# How a nanobody meets a PepSY-like domain: one design run, mutation by mutation

The target is a putative beta-lactamase-inhibitor-like PepSY-like domain-containing protein from Sphingobacterium, and the sequence used here may be one domain of it. The binder is a nanobody of 126 residues, numbered sequentially along the chain.

Target sequence: MVSNRNFPKAKKVDWELKGNVYEAEFETGLFGIDQEAWFQHNGKLLRYKTEINKRELPKSVLNRVKRDFPGYRIEDAKKITAEQKVSYAFEVKSRKEEWKLVLDPQGNVLTKVRD

Starting design: QVQLVESGGGLVQAGDSLRLSCAASGRTSSNYVMAWFRQAPGKEREFVAAIRWSLGLTYYADSVRGRFTISKDNAKNTVNLRMNSLKSEDTAIYYCAAVPVGTGKDGLEEDGYDYWGQGTQVTVSS

This is the structural model for those sequences.
């Protein structure tokens, strides 16, 4: 019911309660794009993540990765939307190390965690 | 903040081909799902075809599959619709539409798209 208001075309919906927040996993769009969304008990959408291709990352984000992680592969890119703010989460990998990164649309690093 | 302008419409005979273009403009680096819709007199706007710009992935309505081809031109920032084997039922105003990737809104219905062109008339006479 709540997902129908925010994501009326959602398919294959799978719900899970994590702490005090409901998590939904589903597909939307013509191309079957995986999404993950978090809701309060009252149905308010707190945040959602959408699978994207690395070529769909903003140029500023791609440039920052090229500068800070030359030669690394980008994997598992997602667009995160929370309270009208957008960020981009992905992994950068080499033979020796992996990092989980979150950047804003301007290429500023918000989080950086070694895997 | 993207502006869309269609061109290429006209009057043709059944069996002819026609190519529509949609020029996208405005200051944006955002990736989009681009789509063509059409509206015949007295009918609702219906989905024709879509392309996920960065990936080149395409999707077609059953009524046009095999006859129409959606494509992009990165240099001109345009989306094209090549329409072959036109039929009288293809007569409509054709609209270009766009929605950013990652919104989850793209679909077969017009409410899935944020930006629209003014349309271009295609008339197929028998």
């Amino acid at each position: 019911m709540v997902s129908n208001r925010n994501f009326p075309k959602a398919k294959k919906v799978d719900w899970e309660l994590k702490g005090n927040v409901y998590e939904a996993e589903f597909e939307t769009g013509l191309f079957g794009i995986d999404q993950e969304a978090w809701f309060q008990h009252n149905g308010k959408l707190l945040r959602y993540k959408t699978e994207i291709n690395k070529r769909e990352l903003p140029k500023s984000v791609l440039n920052r990765v090229k500068r800070d992680f030359p030669g690394y592969r980008i994997e598992d890119a997602k667009k995160i939307t929370a309270e009208q703010k957008v960020s981009y989460a992905f992994e950068v990998k080499s033979r020796k190390e992996e990092w989980k990164l979150v950047l804003d649309p301007q290429g500023n690093v918000l989080t950086k965690v070694r895997d | 903040q993207v502006q869309l302008v269609e061109s290429g419409g006209g009057l043709v005979q059944a069996g002819d081909s026609l190519r529509l273009s949609c020029a996208a403009s405005g200051r944006t680096s955002s990736n989009y799902v681009m789509a063509w819709f059409r509206q015949a007199p007295g009918k609702e706007r219906e989905f024709v075809a879509a392309i996920r710009w960065s990936l080149g992935l395409t999707y077609y309505a059953d009524s046009v599959r095999g006859r129409f081809t959606i494509s992009k031109d990165n240099a001109k920032n345009t989306v094209n619709l090549r329409m072959n084997s036109l039929k009288s039922e293809d007569t409509a105003i054709y609209y270009c539409a766009a929605v950013p990737v990652g919104t989850g809104k793209d679909g077969l219905e017009e409410d899935g798209y944020d930006y629209w062109g003014q349309g271009t008339q295609v008339t197929v006479s028998s």

The site on the target has a greasy centre and a charged rim. L30, F31 and I33 offer hydrophobic surface, while T28, Q35 and T50 on the strands add polar groups. Around them sit K9, K79 and the helical run K54, R55 and E56, so the rim carries more positive charge than negative.

The starting nanobody meets this surface with all three CDRs. Its V33, L57 and Y59 cover the target's F31, and F47, Y59 and L108 cover L30. Its R52 forms a salt bridge with the target's E56, and its D111 forms one with K9. Several CDR3 residues add backbone hydrogen bonds.

Both the structures and the shifts in binding described below are a computational model's predictions; nobody has measured them. Each variant is compared with the working design, meaning the best-ranked one so far, which at the outset is the starting nanobody.

## 1. D106L

This variant replaces the acidic D106 in CDR3 with leucine, and it ranks worse than the working design. In the working design, the side chain of D106 hydrogen-bonds to the backbone of the target's L30, and the residue also packs against G29. The model gives no reliable placement for L106, so its new contacts can't be read. A likely reason for the loss is that leucine can't form a hydrogen bond through its side chain. D106 stays.

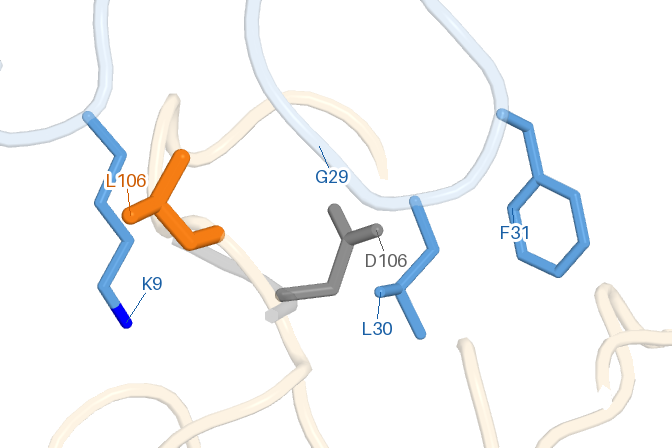
D106L laid onto the earlier design's pose, near the target's K9, G29, L30 and F31, with the old side chain gray, the new one orange and target residues blue. Dashes in these pictures mark polar contacts in a single prediction; the description keeps to bonds found in a majority of the models.

## 2. G107A

Next door in CDR3, G107 becomes alanine. The variant is a poorer predicted binder, so the working design is unchanged. G107 makes only slight contact with the target's K9 and L30, which means little direct binding is at stake. The pose of the variant is uncertain. Glycine lets a backbone adopt shapes that other residues resist, so even a single added methyl group may disturb this part of the loop.

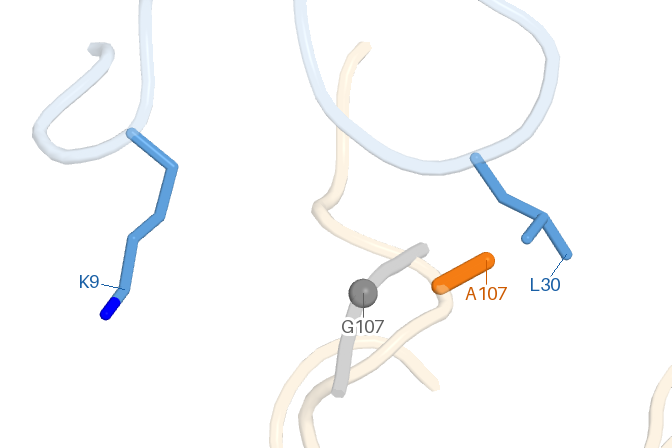
G107A beside the target's K9 and L30.

## 3. L55R

Here L55 in CDR2 becomes arginine, a mutation predicted to be harmful. The original leucine packs against the target's N53, close to the helical run that includes R55. Where the new side chain settles is unclear. The simplest inference is charge: a second arginine close to the target's R55 would be repelled, and the nearby E56 evidently doesn't make up for it. The working design keeps L55.

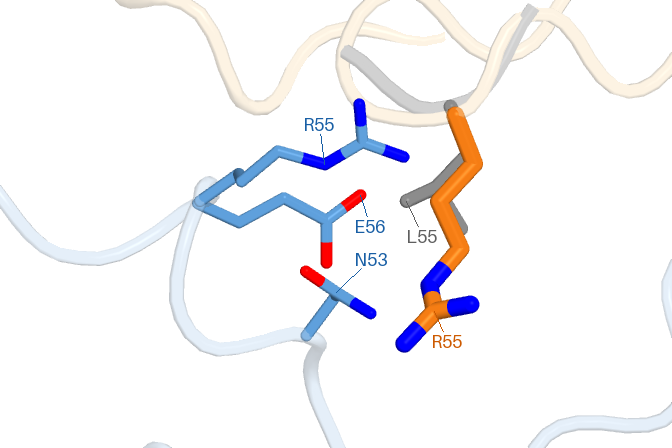
L55R laid onto the earlier design's pose, near the target's N53, R55 and E56.

## 4. L57T

L57, also in CDR2, is exchanged for threonine, and the variant ranks worse. In the working design L57 lies against the target's F31, a large aromatic side chain at the centre of the site. Threonine is shorter, so it probably covers less of that ring, although the model doesn't position it well enough to confirm this. L57 is retained.

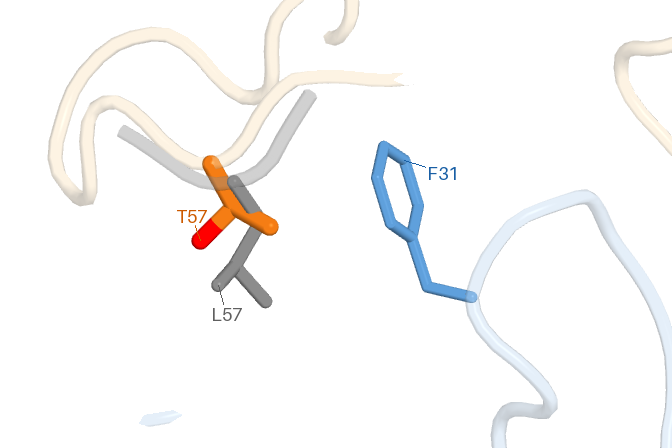
L57T facing the target's F31.

## 5. G107Y and L108N

Two neighbours in CDR3 change together: G107 to tyrosine and L108 to asparagine. The pair is a poorer predicted binder than the working design, which carries on as before. G107 has only a light touch on the target's K9 and L30, whereas L108 packs squarely against L30. Asparagine is polar and a poor match for that greasy partner, while tyrosine puts a bulky ring where there was no side chain. Either could be responsible; the variant can't separate them, and its pose is unsure.

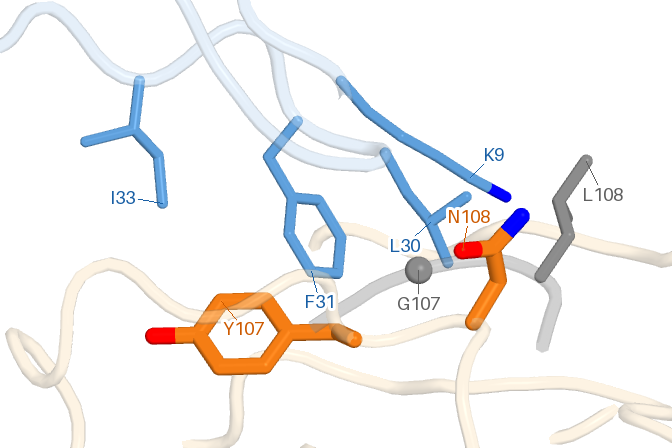
G107Y and L108N near the target's K9, L30, F31 and I33.

## 6. G107A and E109D

This variant combines G107A with E109D, which shortens an acidic CDR3 side chain by one carbon. It ranks worse, and neither mutation is kept. E109 only grazes the target's K9, and aspartate would preserve its negative charge. G107A is already predicted to be harmful by itself, so it may account for the result, leaving the effect of E109D unknown. The new contacts are again too uncertain to interpret.

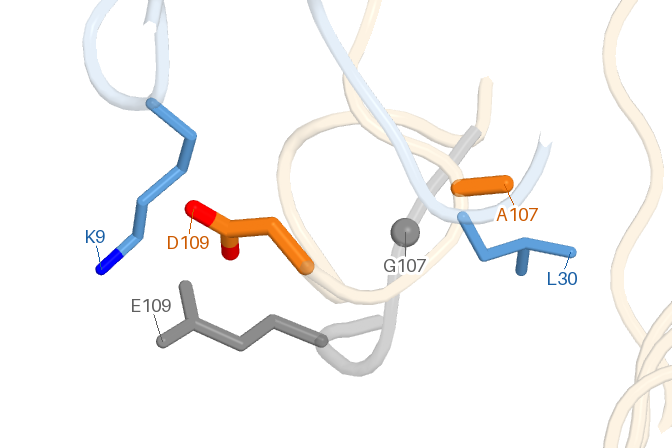
G107A and E109D near the target's K9 and L30.

## 7. V101K

V101, near the start of CDR3, is replaced by lysine, and the change is predicted to be harmful. V101 packs against the target's E56, and its backbone hydrogen-bonds to K79. A lysine might have been expected to pair with E56, but it would also bring positive charge close to K79, and that repulsion is a plausible cost. With no dependable pose, this remains an inference. V101 stays in the working design.

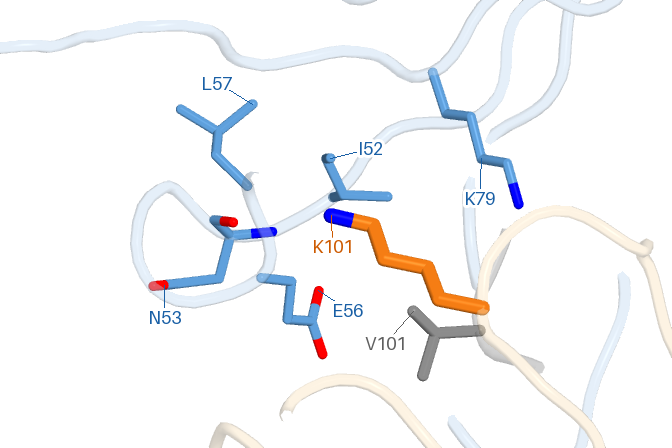
V101K laid onto the earlier design's pose, near the target's I52, N53, E56, L57 and K79.

## 8. N31E and L57E

Two glutamates enter at once, N31E in CDR1 and L57E in CDR2. The variant ranks better and becomes the working design. N31 had only brushed the target's R55, E56 and L57; E31 now packs against E56, despite the like charges. E57 still packs against F31, as the leucine did, perhaps because glutamate is long enough to keep covering the ring. Elsewhere, the binder's V101 shifts from E56 to I33 and loses its backbone hydrogen bond to K79. Added negative charge may suit a rim rich in lysine and arginine, but the contacts don't prove it, nor do they divide the credit between the two mutations.

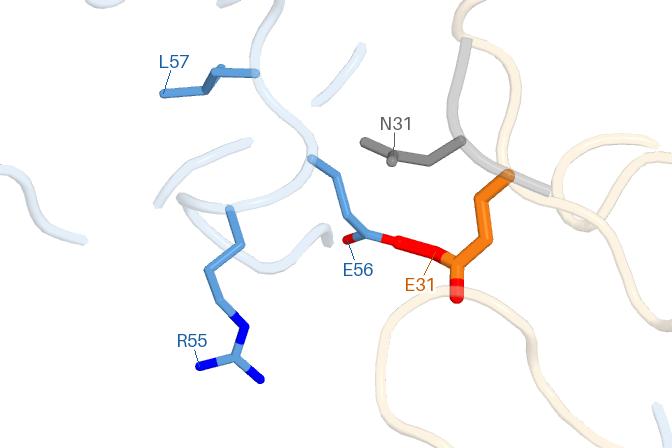
N31E near the target's R55, E56 and L57.

## 9. S54K

On this new background, S54 in CDR2 becomes lysine. The variant ranks level with the working design, so the mutation looks harmless but is not carried forward. S54 both hydrogen-bonds to the target's E56 and packs against it. K54 keeps the packing and loses the hydrogen bond, and attraction between opposite charges may balance that loss. The model also shows new hydrogen bonds from the binder's S30 to K79 and from the backbone of G102 to Q35, without any overall gain.

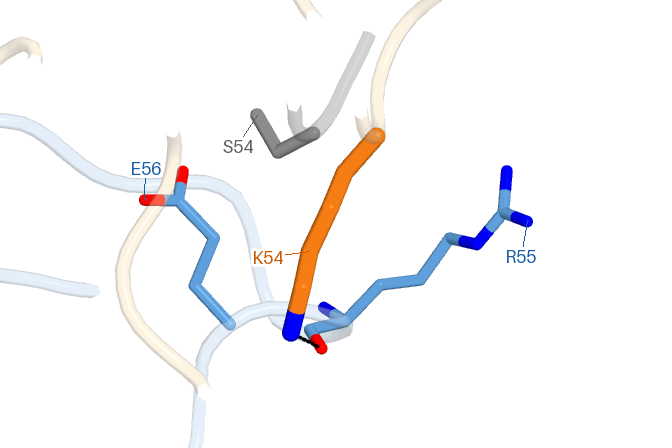
S54K near the target's R55 and E56.

## 10. V101I

V101 changes again, this time to isoleucine, and the variant is a better predicted binder. It replaces the working design. The residue's own contacts don't explain the gain: V101 had packed against the target's I33, while I101 only lightly touches Q35, T50 and E56. The improvements appear around it. The side chain of S30 hydrogen-bonds to the backbone of R55, E31 packs against K79, and the backbone of G102 hydrogen-bonds to Q35. Isoleucine is at least uncharged and greasy like valine, so it avoids setting a positive charge near K79.

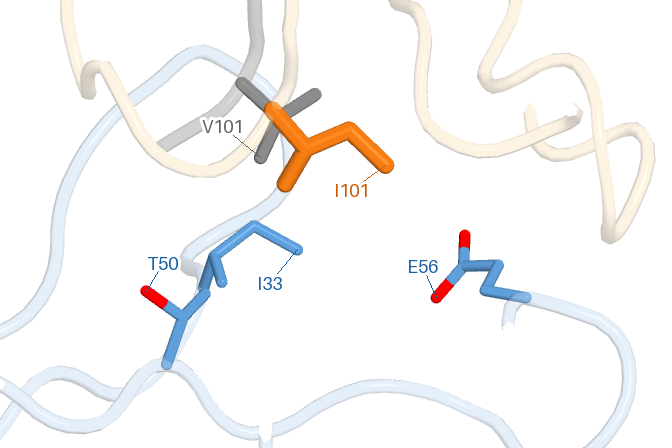
V101I near the target's I33, T50 and E56.

## 11. A50Y

In this variant the small A50 of CDR2 becomes tyrosine, and it ranks far worse. A50 sits close to the target's L30 and F31 but hardly contacts them. An aromatic residue might seem well matched to such greasy neighbours, yet size is the likely problem: a large ring probably doesn't fit where alanine does. The model finds no trustworthy position for it. The working design keeps A50.

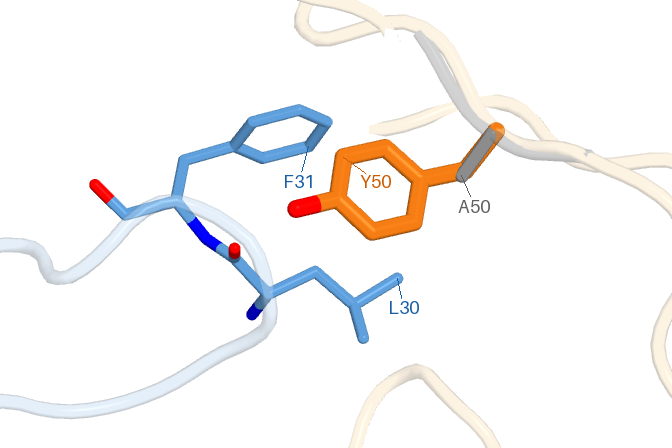
A50Y laid onto the earlier design's pose, near the target's L30 and F31.

## 12. S54R and G104D

S54R in CDR2 is paired with G104D in CDR3, and the variant is a far poorer predicted binder. Neither mutation is adopted. S54 hydrogen-bonds to the target's E56, and G104 lies lightly against K9, T28, G29 and Q35. Lysine at position 54 was harmless on an earlier background, which casts some suspicion on G104D, though arginine is not lysine and the two were never separated. Aspartate could in principle attract K9, so any fault there may lie in adding a side chain where glycine had none.

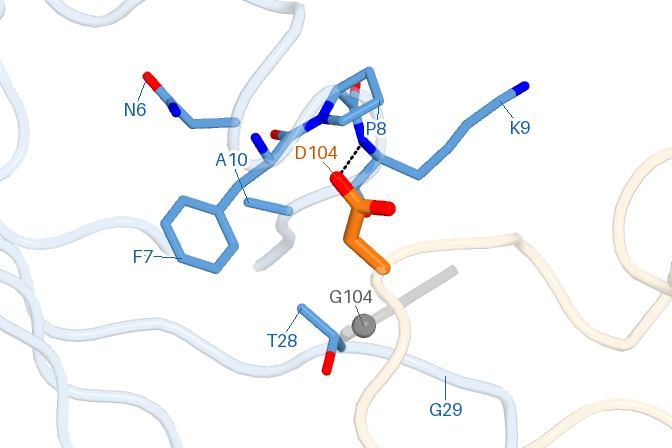
G104D near the target's N6, F7, P8, K9, A10, T28 and G29.

## 13. G102S

G102 in CDR3 becomes serine. This variant ranks better and is the new working design. The backbone hydrogen bond from position 102 to the target's Q35 survives, and S102 also hydrogen-bonds to K79 while packing against K79 and T50. The binder's R52 gives up its packing on I33, a loss that is evidently affordable. Serine is small and polar, which plausibly suits this polar stretch of the target, and as the only mutation it can take the credit.

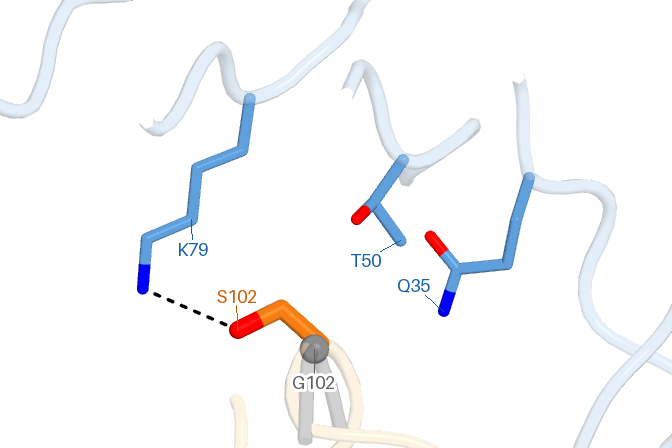
G102S near the target's Q35, T50 and K79.

## 14. Y32D

Y32 in CDR1 is swapped for aspartate, and the outcome is essentially unchanged. The mutation is predicted to be harmless, and the working design keeps its tyrosine. Neither residue holds a lasting contact with the target, which fits the flat result. The one recorded difference is elsewhere: the backbone of the binder's K105 no longer hydrogen-bonds to K9, with no visible penalty.

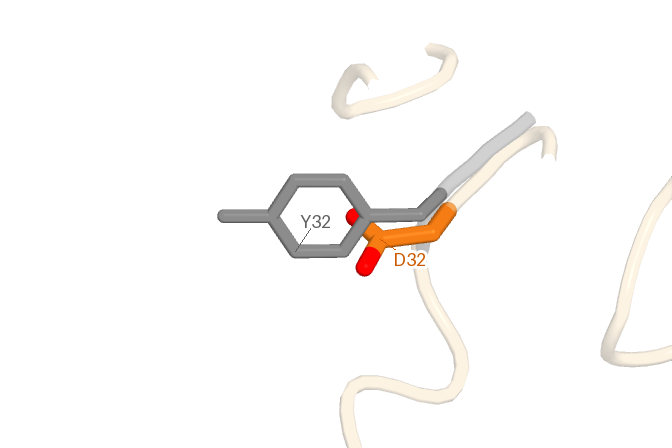
Y32D, with no target residue close enough to be drawn.

## 15. S29F and L55Y

This variant joins S29F in CDR1 to L55Y in CDR2. It is a better predicted binder and takes over as the working design. F29, like S29 before it, has no steady contact with the target, so any contribution from it would have to be indirect. L55 had packed against the target's N53; Y55 covers both N53 and R55, and the neighbouring S54 gains a hydrogen bond to N53. An uncharged aromatic ring can sit favourably against arginine, where a second positive charge would not. That makes L55Y the easier mutation to explain, but the two were not tested apart.

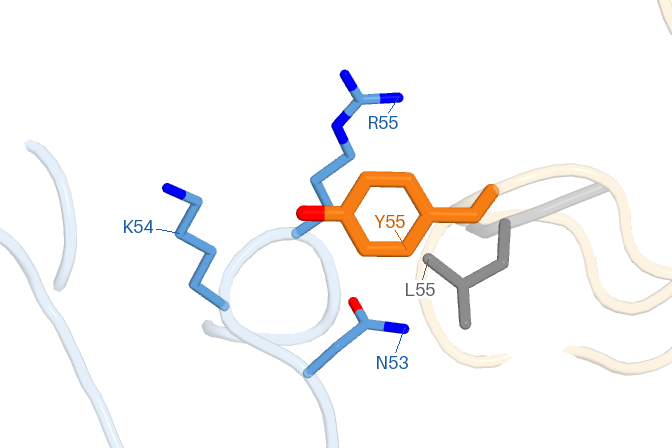
L55Y near the target's N53, K54 and R55.

## 16. G107V and L108W

Two CDR3 residues grow larger, G107 to valine and L108 to tryptophan. The variant ranks far worse and is set aside. G107 just touches the target's L30, while L108 packs against it. Tryptophan is hydrophobic like leucine, so loss of greasy character is an unlikely cause; excess bulk is more plausible. The pose is unreliable, and the pair doesn't show which mutation does more damage.

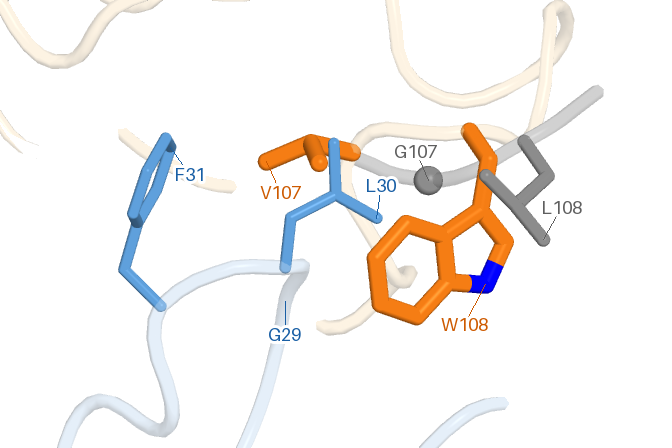
G107V and L108W laid onto the earlier design's pose, near the target's G29, L30 and F31.

## The best design

The best design overall is the variant from trial 15, carrying S29F, N31E, L55Y, L57E, V101I and G102S. It ranks far better than the starting nanobody, and the model is confident of its interface. E31 now forms a salt bridge with the target's K79, and I101 packs against I33. The original salt bridges, R52 with E56 and D111 with K9, remain.

Final design: QVQLVESGGGLVQAGDSLRLSCAASGRTFSEYVMAWFRQAPGKEREFVAAIRWSYGETYYADSVRGRFTISKDNAKNTVNLRMNSLKSEDTAIYYCAAVPISTGKDGLEEDGYDYWGQGTQVTVSS

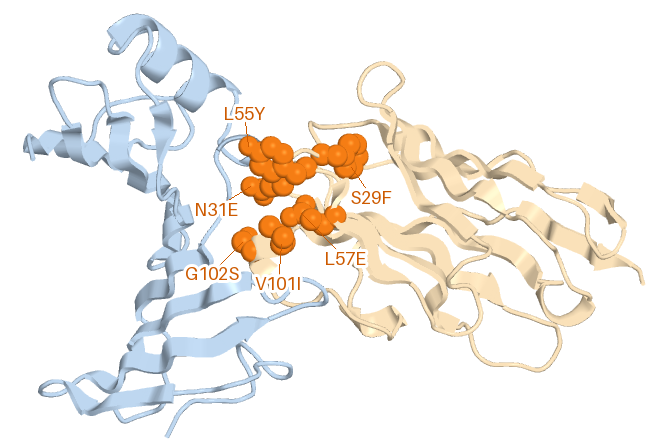
The whole final complex, with the target pale blue, the binder pale orange, and the side chains that differ from the start shown as orange spheres.

## What this target wants from a binder

The predictions favor a greasy centre. V33, F47, Y59 and L108 cover the target's L30 and F31, and the first three were never varied. Position 108 seems to want a medium-sized hydrophobic residue, though asparagine and tryptophan were each tried only alongside a change at G107. Position 50 should stay small. At 57, a side chain long enough to cover F31 looks best: threonine falls short, while glutamate works in company with N31E.

Around the rim, charge deserves the most care. Acidic residues at 31 and 111 can pair with the target's K79 and K9, and R52 answers E56. Positive charge is predicted to hurt at 101, where isoleucine does well, and at 55, where tyrosine does well alongside S29F. Position 54 is more forgiving, since lysine there is harmless.

In CDR3, D106 is worth keeping for its hydrogen bond to the backbone of L30, and serine at 102 for its contacts with T50 and K79. G107 is best left alone, since alanine by itself is harmful and both larger replacements came in losing pairs. G104 calls for similar caution, on thinner evidence.